Biochemist: A phenylalanine on a strand is the residue that stands out on this target, a MoaD family protein from Thermococcus sp. LS2. The binder is a nanobody, and both chains are numbered straight through from their first residue.
Target sequence: MKTVHLMYAGKVSEITGKLKEDIKIDDECTVYDLLKKLTMRYTPGFKKEVFDPEKAETMPDVIILINGSIVRDFNKKLNDGDFVSILQAVSGG
Starting nanobody: QVQLQESGGGLVQPGGSLRLSCAASGSISSFLELGWYRQPPGKQREWVATISRDDGIFYADSVKGRFAISRDNAKNTVYLQMNDLKPEDTAVYYCNAVRHFEVSWGQGTQVTVSS

Co-folded model of the target and the binder:
């Protein structure tokens, strides 16, 4: 079992009702698997505003950071202790 | 344990500007994320801006174009430049830092925008 540390920002935190949470995952859990789990847990808002598991796509204003780096490949496996930030934001700078 | 200390808050008229600073007790170059949050009166803490380790910069929709986050690694300091301030920006502003195994928060600095 691995643990990942989630942080939520923007409308995502309103949908989950949390700024952060820790989730236990299995050794083979990918980013997609995590996002699908969150979609099922935070129904219906997460699917509508964050991630559509049937299309495997985030909404255009949603950014996924893992350990401070943007992730676009949802097949990437998660590691124990990863910090995963889910931001509904606009890019700047 | 890293400690964070905000400064630069105050009372300002609508349309005015303030610059917030957040001094860290240790190096900020290795942090995964540095950010600003705020808590308006009677509301829950809400996200404002984040600068990531790879220098990605992200803003909440309500502040885009008006606020700018930056950092100075040599001074171990994170900044929030706030321009065109509005009454709805009134809040206690907190900086935060994400490291391996912990998230650290500052004590907060009050920003009040009132005519």
């Amino acid at each position: 079992m691995k643990t990942v540390h989630l942080m939520y920002a923007g409308k995502v935190s309103e949908i989950t009702g949390k700024l952060k949470e820790d989730i236990k995952i299995d050794d083979e859990c990918t980013v997609y698997d995590l996002l699908k789990k969150l979609t099922m847990r935070y129904t219906p808002g997460f699917k509508k505003e964050v991630f559509d598991p049937e299309k495997a796509e985030t909404m255009p204003d949603v950014i996924i950071l893992i350990n401070g780096s943007i992730v676009r490949d949802f097949n990437k496996k998660l590691n124990d202790g990863d910090f995963v930030s889910i931001l509904q934001a606009v890019s700047g700078g | 344990q890293v400690q964070l200390q905000e400064s630069g808050g105050g009372l300002v008229q609508p349309g005015g500007s303030l610059r917030l600073s957040c001094a860290a007790s240790g190096s900020i170059s290795s942090f995964l994320e540095l950010g600003w949050y705020r808590q308006p009166p009677g509301k829950q803490r809400e996200w404002v801006a984040t600068i990531s380790r790879d220098d990605g910069i992200f803003y909440a929709d309500s502040v885009k174009g008006r606020f700018a986050i930056s950092r100075d690694n040599a001074k171990n300091t994170v900044y929030l430049q706030m321009n065109d301030l509005k009454p709805e920006d009134t809040a206690v502003y907190y900086c935060n830092a994400v490291r391996h195994f912990e998230v650290s928060w500052g004590q907060g600095t009050q920003v009040t925008v009132s005519s």
What does the nanobody do around that phenylalanine?

Structural biologist: The phenylalanine is the target's F83, and the binder's L32, V98 and V103 all pack against it. Nearby, the binder's F58 sits among the target's I63, L65, I70 and L87. Beside this greasy area runs a polar loop, N67 to S69, where the binder's S52, R53 and D54 form hydrogen bonds. Everything we discuss here, structures and binding effects alike, is computed and has not been measured in a laboratory.

Biochemist: Start in CDR3 with N96D. N96 makes only marginal contact with the target's M7. What does an acid do there?

Structural biologist: The edit is predicted to be highly damaging, so the starting design remains the running best. The model finds no clear placement for D96. A likely reason is the added negative charge, which has little to offer a nonpolar neighbor like M7.

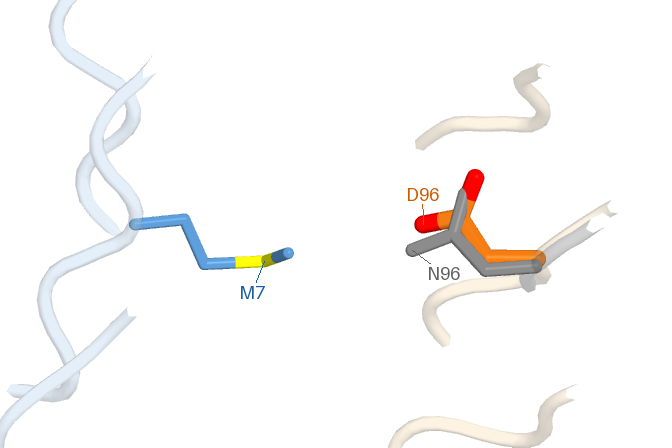
N96D in close-up, with the old side chain in gray, the new one in orange and the target's M7 in blue. In every panel, a dashed line is a polar contact in that particular model; the text follows the consensus of the predictions, so the two can differ.

Biochemist: Next is S52E in CDR2. The S52 side chain hydrogen-bonds to the backbone of the target's G68 and rests against that glycine. Does a longer, charged side chain work?

Structural biologist: Predicted affinity is far lower, and S52 stays. E52 has no dependable position in the model, so there are no new contacts to read. Glutamate is probably too bulky, or too charged, for a spot where serine fits closely against glycine.

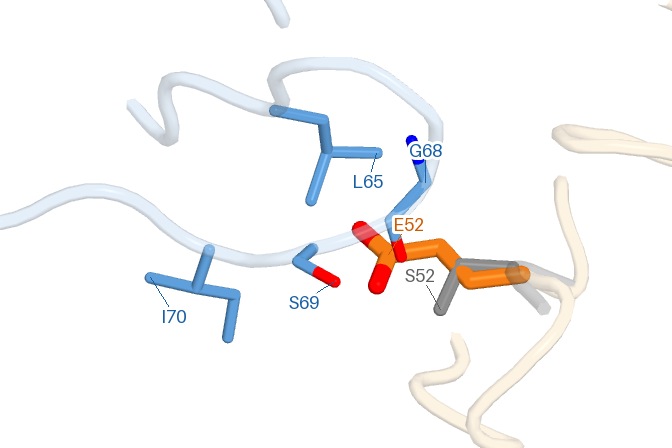
S52E laid onto the earlier design's pose, with the target's L65, G68, S69 and I70.

Biochemist: In CDR1, take L32S. L32 packs on the target's N67 and F83.

Structural biologist: This edit is computed to be unfavorable, and L32 is retained. The modelled S32 has no reliable placement. Serine is small and polar, so it presumably cannot replace the nonpolar surface leucine offers F83.

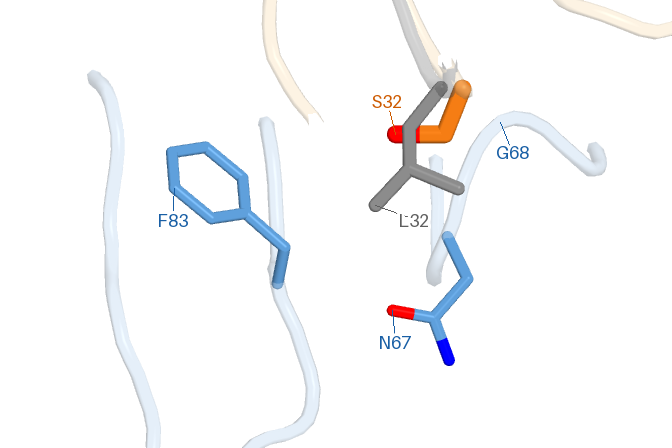
L32S in close-up, with the target's N67, G68 and F83.

Biochemist: Same position, opposite direction: L32F. The leucine being replaced touches N67 and F83, as before.

Structural biologist: Predicted affinity is higher, and this candidate becomes the running best. F32 keeps both contacts, while the binder's E33 now also packs on the target's L65. The gain may come from the larger, aromatic side chain meeting F83, itself aromatic.

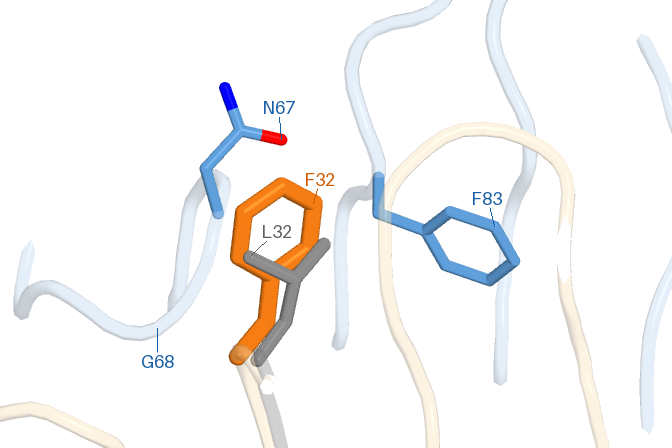
L32F in close-up, with the target's N67, G68 and F83.

Biochemist: Then try a still larger ring, F32W. F32 is packed on N67 and F83.

Structural biologist: The edit is predicted to be tolerated, with essentially no change, so F32 is kept. W32 holds the same two contacts. Elsewhere, the binder's Y37 and W105 pick up the target's L19 while V103 lets go of F83. Perhaps these changes offset one another.

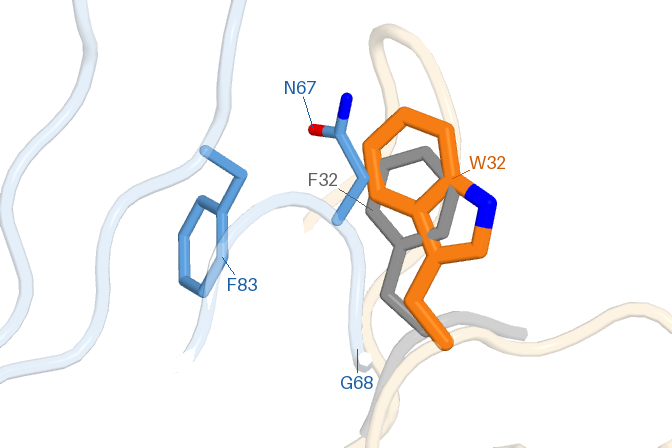
F32W in close-up, with the target's N67, G68 and F83.

Biochemist: Back to CDR2 for S52H. S52 still has its side-chain hydrogen bond to the backbone of G68. Histidine can hydrogen-bond too.

Structural biologist: Even so, the edit is expected to hurt badly, and the running best keeps S52. H52 gets no trustworthy position. Like glutamate, histidine is much larger than serine, so size is the simplest inference that covers both edits.

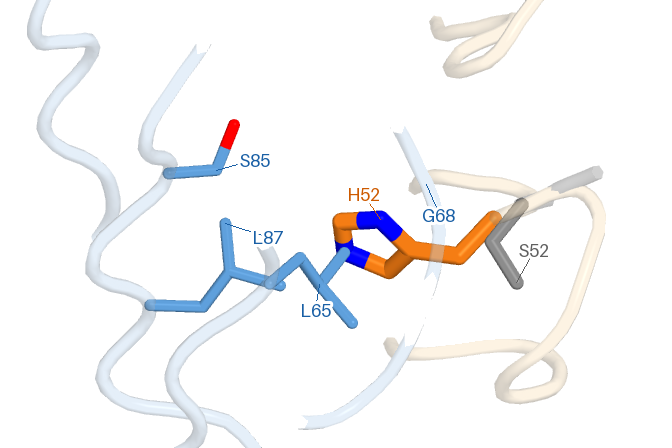
S52H laid onto the earlier design's pose, with the target's L65, G68, S85 and L87.

Biochemist: What about E102F in CDR3? E102 has no steady contact with the target.

Structural biologist: Predicted affinity is lower, and E102 remains. F102 finds no steady partner either, but the whole binder shifts: F32 loses F83, and F58 loses the target's I70. Those losses may explain the drop, though the contacts don't show why this edit moves the binder.

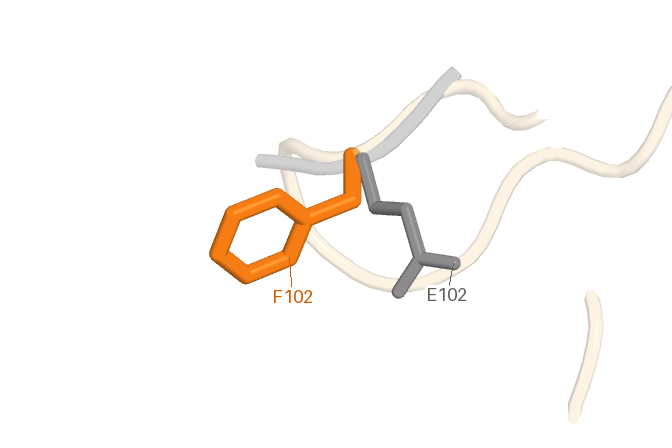
E102F, with the old binder laid onto the new pose and no target residue close enough to be drawn.

Biochemist: Return to CDR1 with F32M. Methionine is nonpolar and flexible, and it would replace a ring that touches N67 and F83.

Structural biologist: It is computed to be unfavorable, so the phenylalanine stays. M32 still packs on N67 but no longer on F83, and S52 gains a contact with L65. The missing aromatic contact with F83 is a plausible cause.

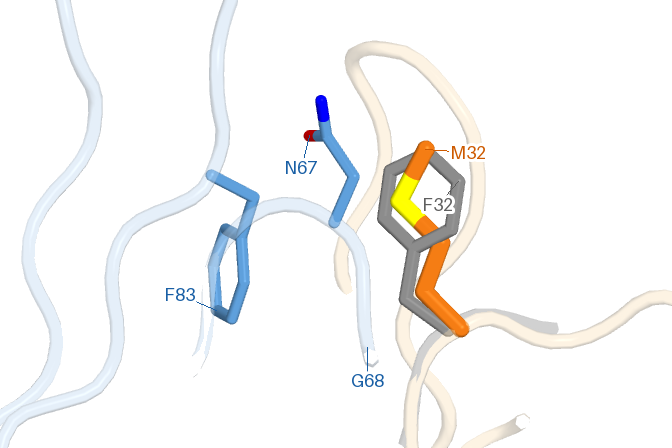
F32M in close-up, with the target's N67, G68 and F83.

Biochemist: Now F58V in CDR2. F58 fills the greasy patch of I63, L65, I70 and L87.

Structural biologist: Predicted affinity is about the same, and F58 is kept. The binding pose is different, however: V58 now packs on the target's H5, M7, K20 and F83. This is less a clean swap of side chains than another way of docking, which the model rates similarly.

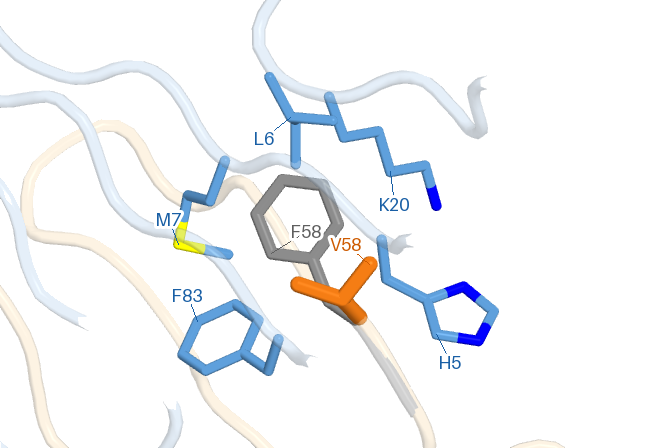
F58V, with the old binder laid onto the new pose and the target's H5, L6, M7, K20 and F83.

Biochemist: E33M, in CDR1? E33 packs on L65 and hydrogen-bonds to the target's S85.

Structural biologist: The edit is predicted to be severely damaging, and E33 is retained. The model cannot place M33 with any assurance. Methionine's side chain could still cover L65, but it cannot replace glutamate's hydrogen bond to S85, which is the likely problem.

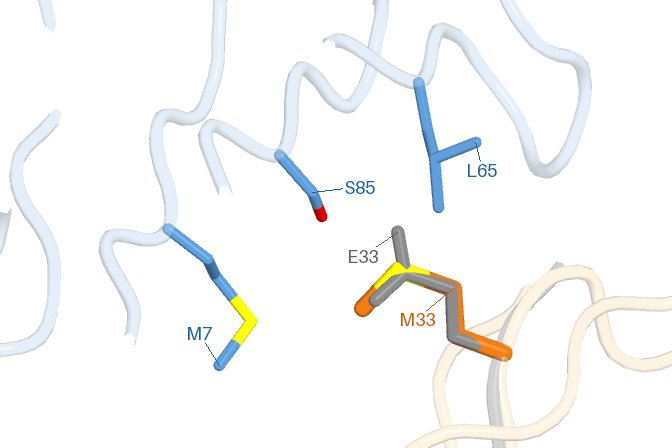
E33M laid onto the earlier design's pose, with the target's M7, L65 and S85.

Biochemist: Consider F101P in CDR3. F101 only grazes F83, and proline would give up the ring altogether.

Structural biologist: Predicted affinity is much higher, and this candidate is the new running best, carrying F32 and P101 together. P101 itself makes only slight contact with H5 and F83. Its neighbor H100 gains more, with a side-chain hydrogen bond to the backbone of the target's G81 and packing on F83. V103 moves from F83 to M7. Proline is rigid, so it may hold the loop in a shape that suits H100.

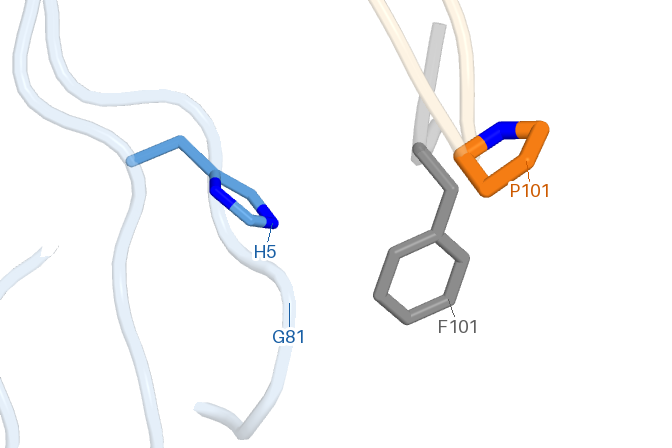
F101P in close-up, with the target's H5 and G81.

Biochemist: That makes H100W interesting. H100 now bonds to the backbone of G81 and packs on G81 and F83.

Structural biologist: The tryptophan edit is expected to hurt a great deal, so H100 stays. W100 keeps F83 and gains packing and a hydrogen bond with H5, but the link to G81 is gone. The binder's R45 also loses L19, and V98 and V103 both lose M7. Tryptophan's bulk may be what disturbs these neighbors.

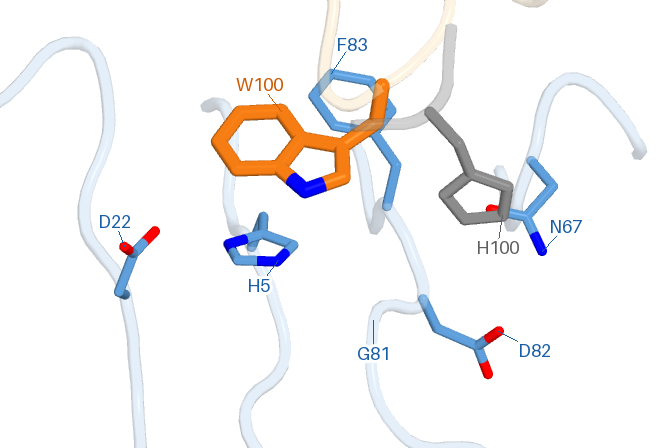
H100W in close-up, with the target's H5, D22, N67, G81, D82 and F83.

Biochemist: Y59I, at the end of CDR2? Y59 pairs backbone to backbone with the target's V90, and it packs on G92.

Structural biologist: Predicted affinity is lower, and Y59 is kept. I59 makes only faint contact with A89 and V90, and the backbone pairing no longer appears. V103 trades M7 for F83. Isoleucine lacks tyrosine's broad ring, which may be why the contact with G92 goes.

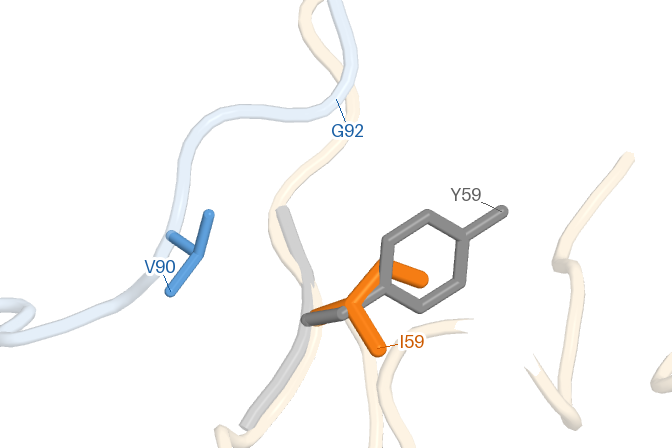
Y59I in close-up, with the target's V90 and G92.

Biochemist: With P101 in place, test F32S. F32 still packs on N67 and F83.

Structural biologist: It is predicted to be very damaging, and F32 remains. S32 has no settled position in the model. As with the earlier serine edit, a small polar side chain probably leaves F83 without a nonpolar partner.

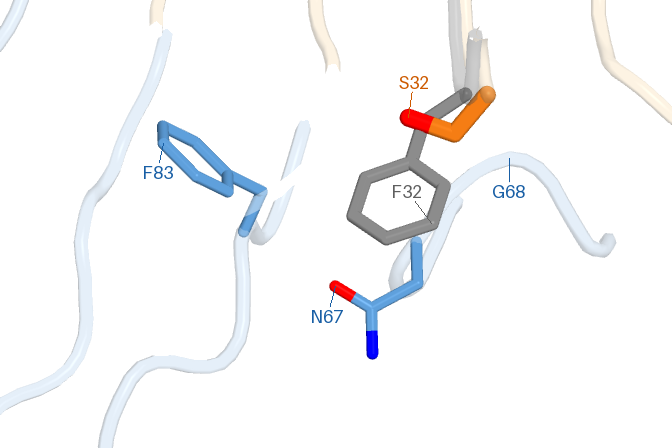
F32S in close-up, with the target's N67, G68 and F83.

Biochemist: And F58I? In the running best, F58 packs on I63, L65, L87 and A89.

Structural biologist: It is computed to be strongly unfavorable, so F58 is retained. The pose changes again, and I58 packs on H5, M7 and F83, much as V58 does. Those contacts don't explain why valine is neutral and isoleucine is not. One caution is that valine was judged before P101 was present.

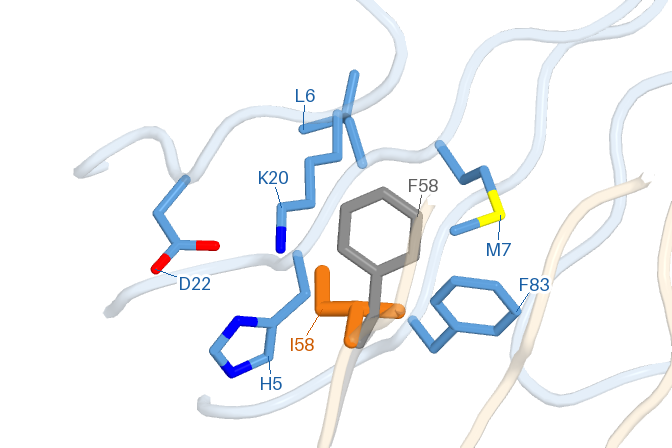
F58I, with the old binder laid onto the new pose and the target's H5, L6, M7, K20, D22 and F83.

Biochemist: F58P, then, at the same greasy patch of I63, L65, L87 and A89?

Structural biologist: Predicted affinity is far lower, and F58 stays. P58 has no well-defined placement. Proline is smaller than phenylalanine and has no aromatic ring, so it likely fills the patch poorly.

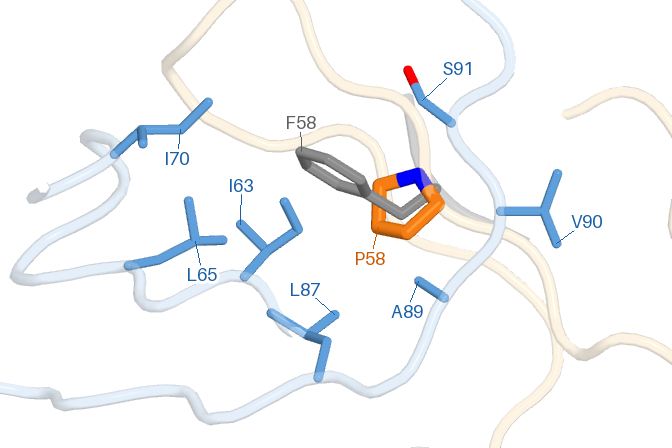
F58P laid onto the earlier design's pose, with the target's I63, L65, I70, L87, A89, V90 and S91.

Biochemist: Which design stands as the best overall?

Structural biologist: The one carrying L32F and F101P, with predicted affinity far above the start, though the model is only moderately sure of its interface.
Best design: QVQLQESGGGLVQPGGSLRLSCAASGSISSFFELGWYRQPPGKQREWVATISRDDGIFYADSVKGRFAISRDNAKNTVYLQMNDLKPEDTAVYYCNAVRHPEVSWGQGTQVTVSS

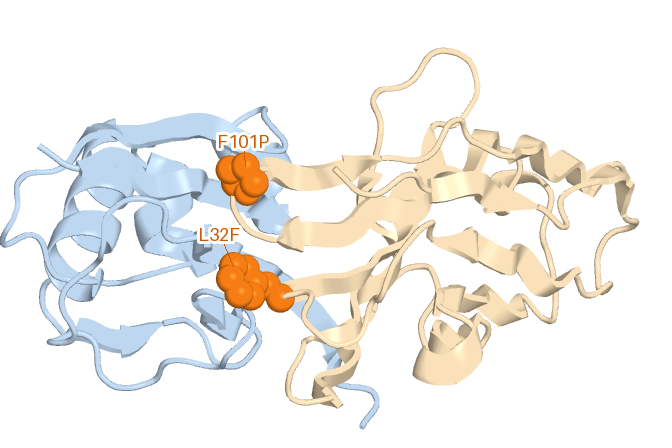
The whole complex, with the target in pale blue, the binder in pale orange and the side chains that differ from the start as orange spheres.

Biochemist: So what does this target want from a binder?

Structural biologist: The predictions favor an aromatic side chain at 32, against F83: phenylalanine and tryptophan rate alike, leucine and methionine lower, and serine poorly. At 58, phenylalanine suits the patch of I63, L65 and L87. Isoleucine and proline are damaging there, while valine was neutral only in a different pose and before P101.

Polar positions need precision. Position 52 favors small serine beside G68, not glutamate or histidine. Position 33 favors glutamate, which can reach S85 and still lie against L65. Tyrosine at 59 is preferred to isoleucine, next to V90 and G92.

In CDR3, the predictions favor P101 with H100 beside it, bonded to G81; tryptophan at 100 is a poor trade. Avoid an acid at 96, near M7, and phenylalanine at 102, even though E102 itself touches nothing steadily. R53, D54 and W47 also make contacts worth preserving, but no edit here tests them.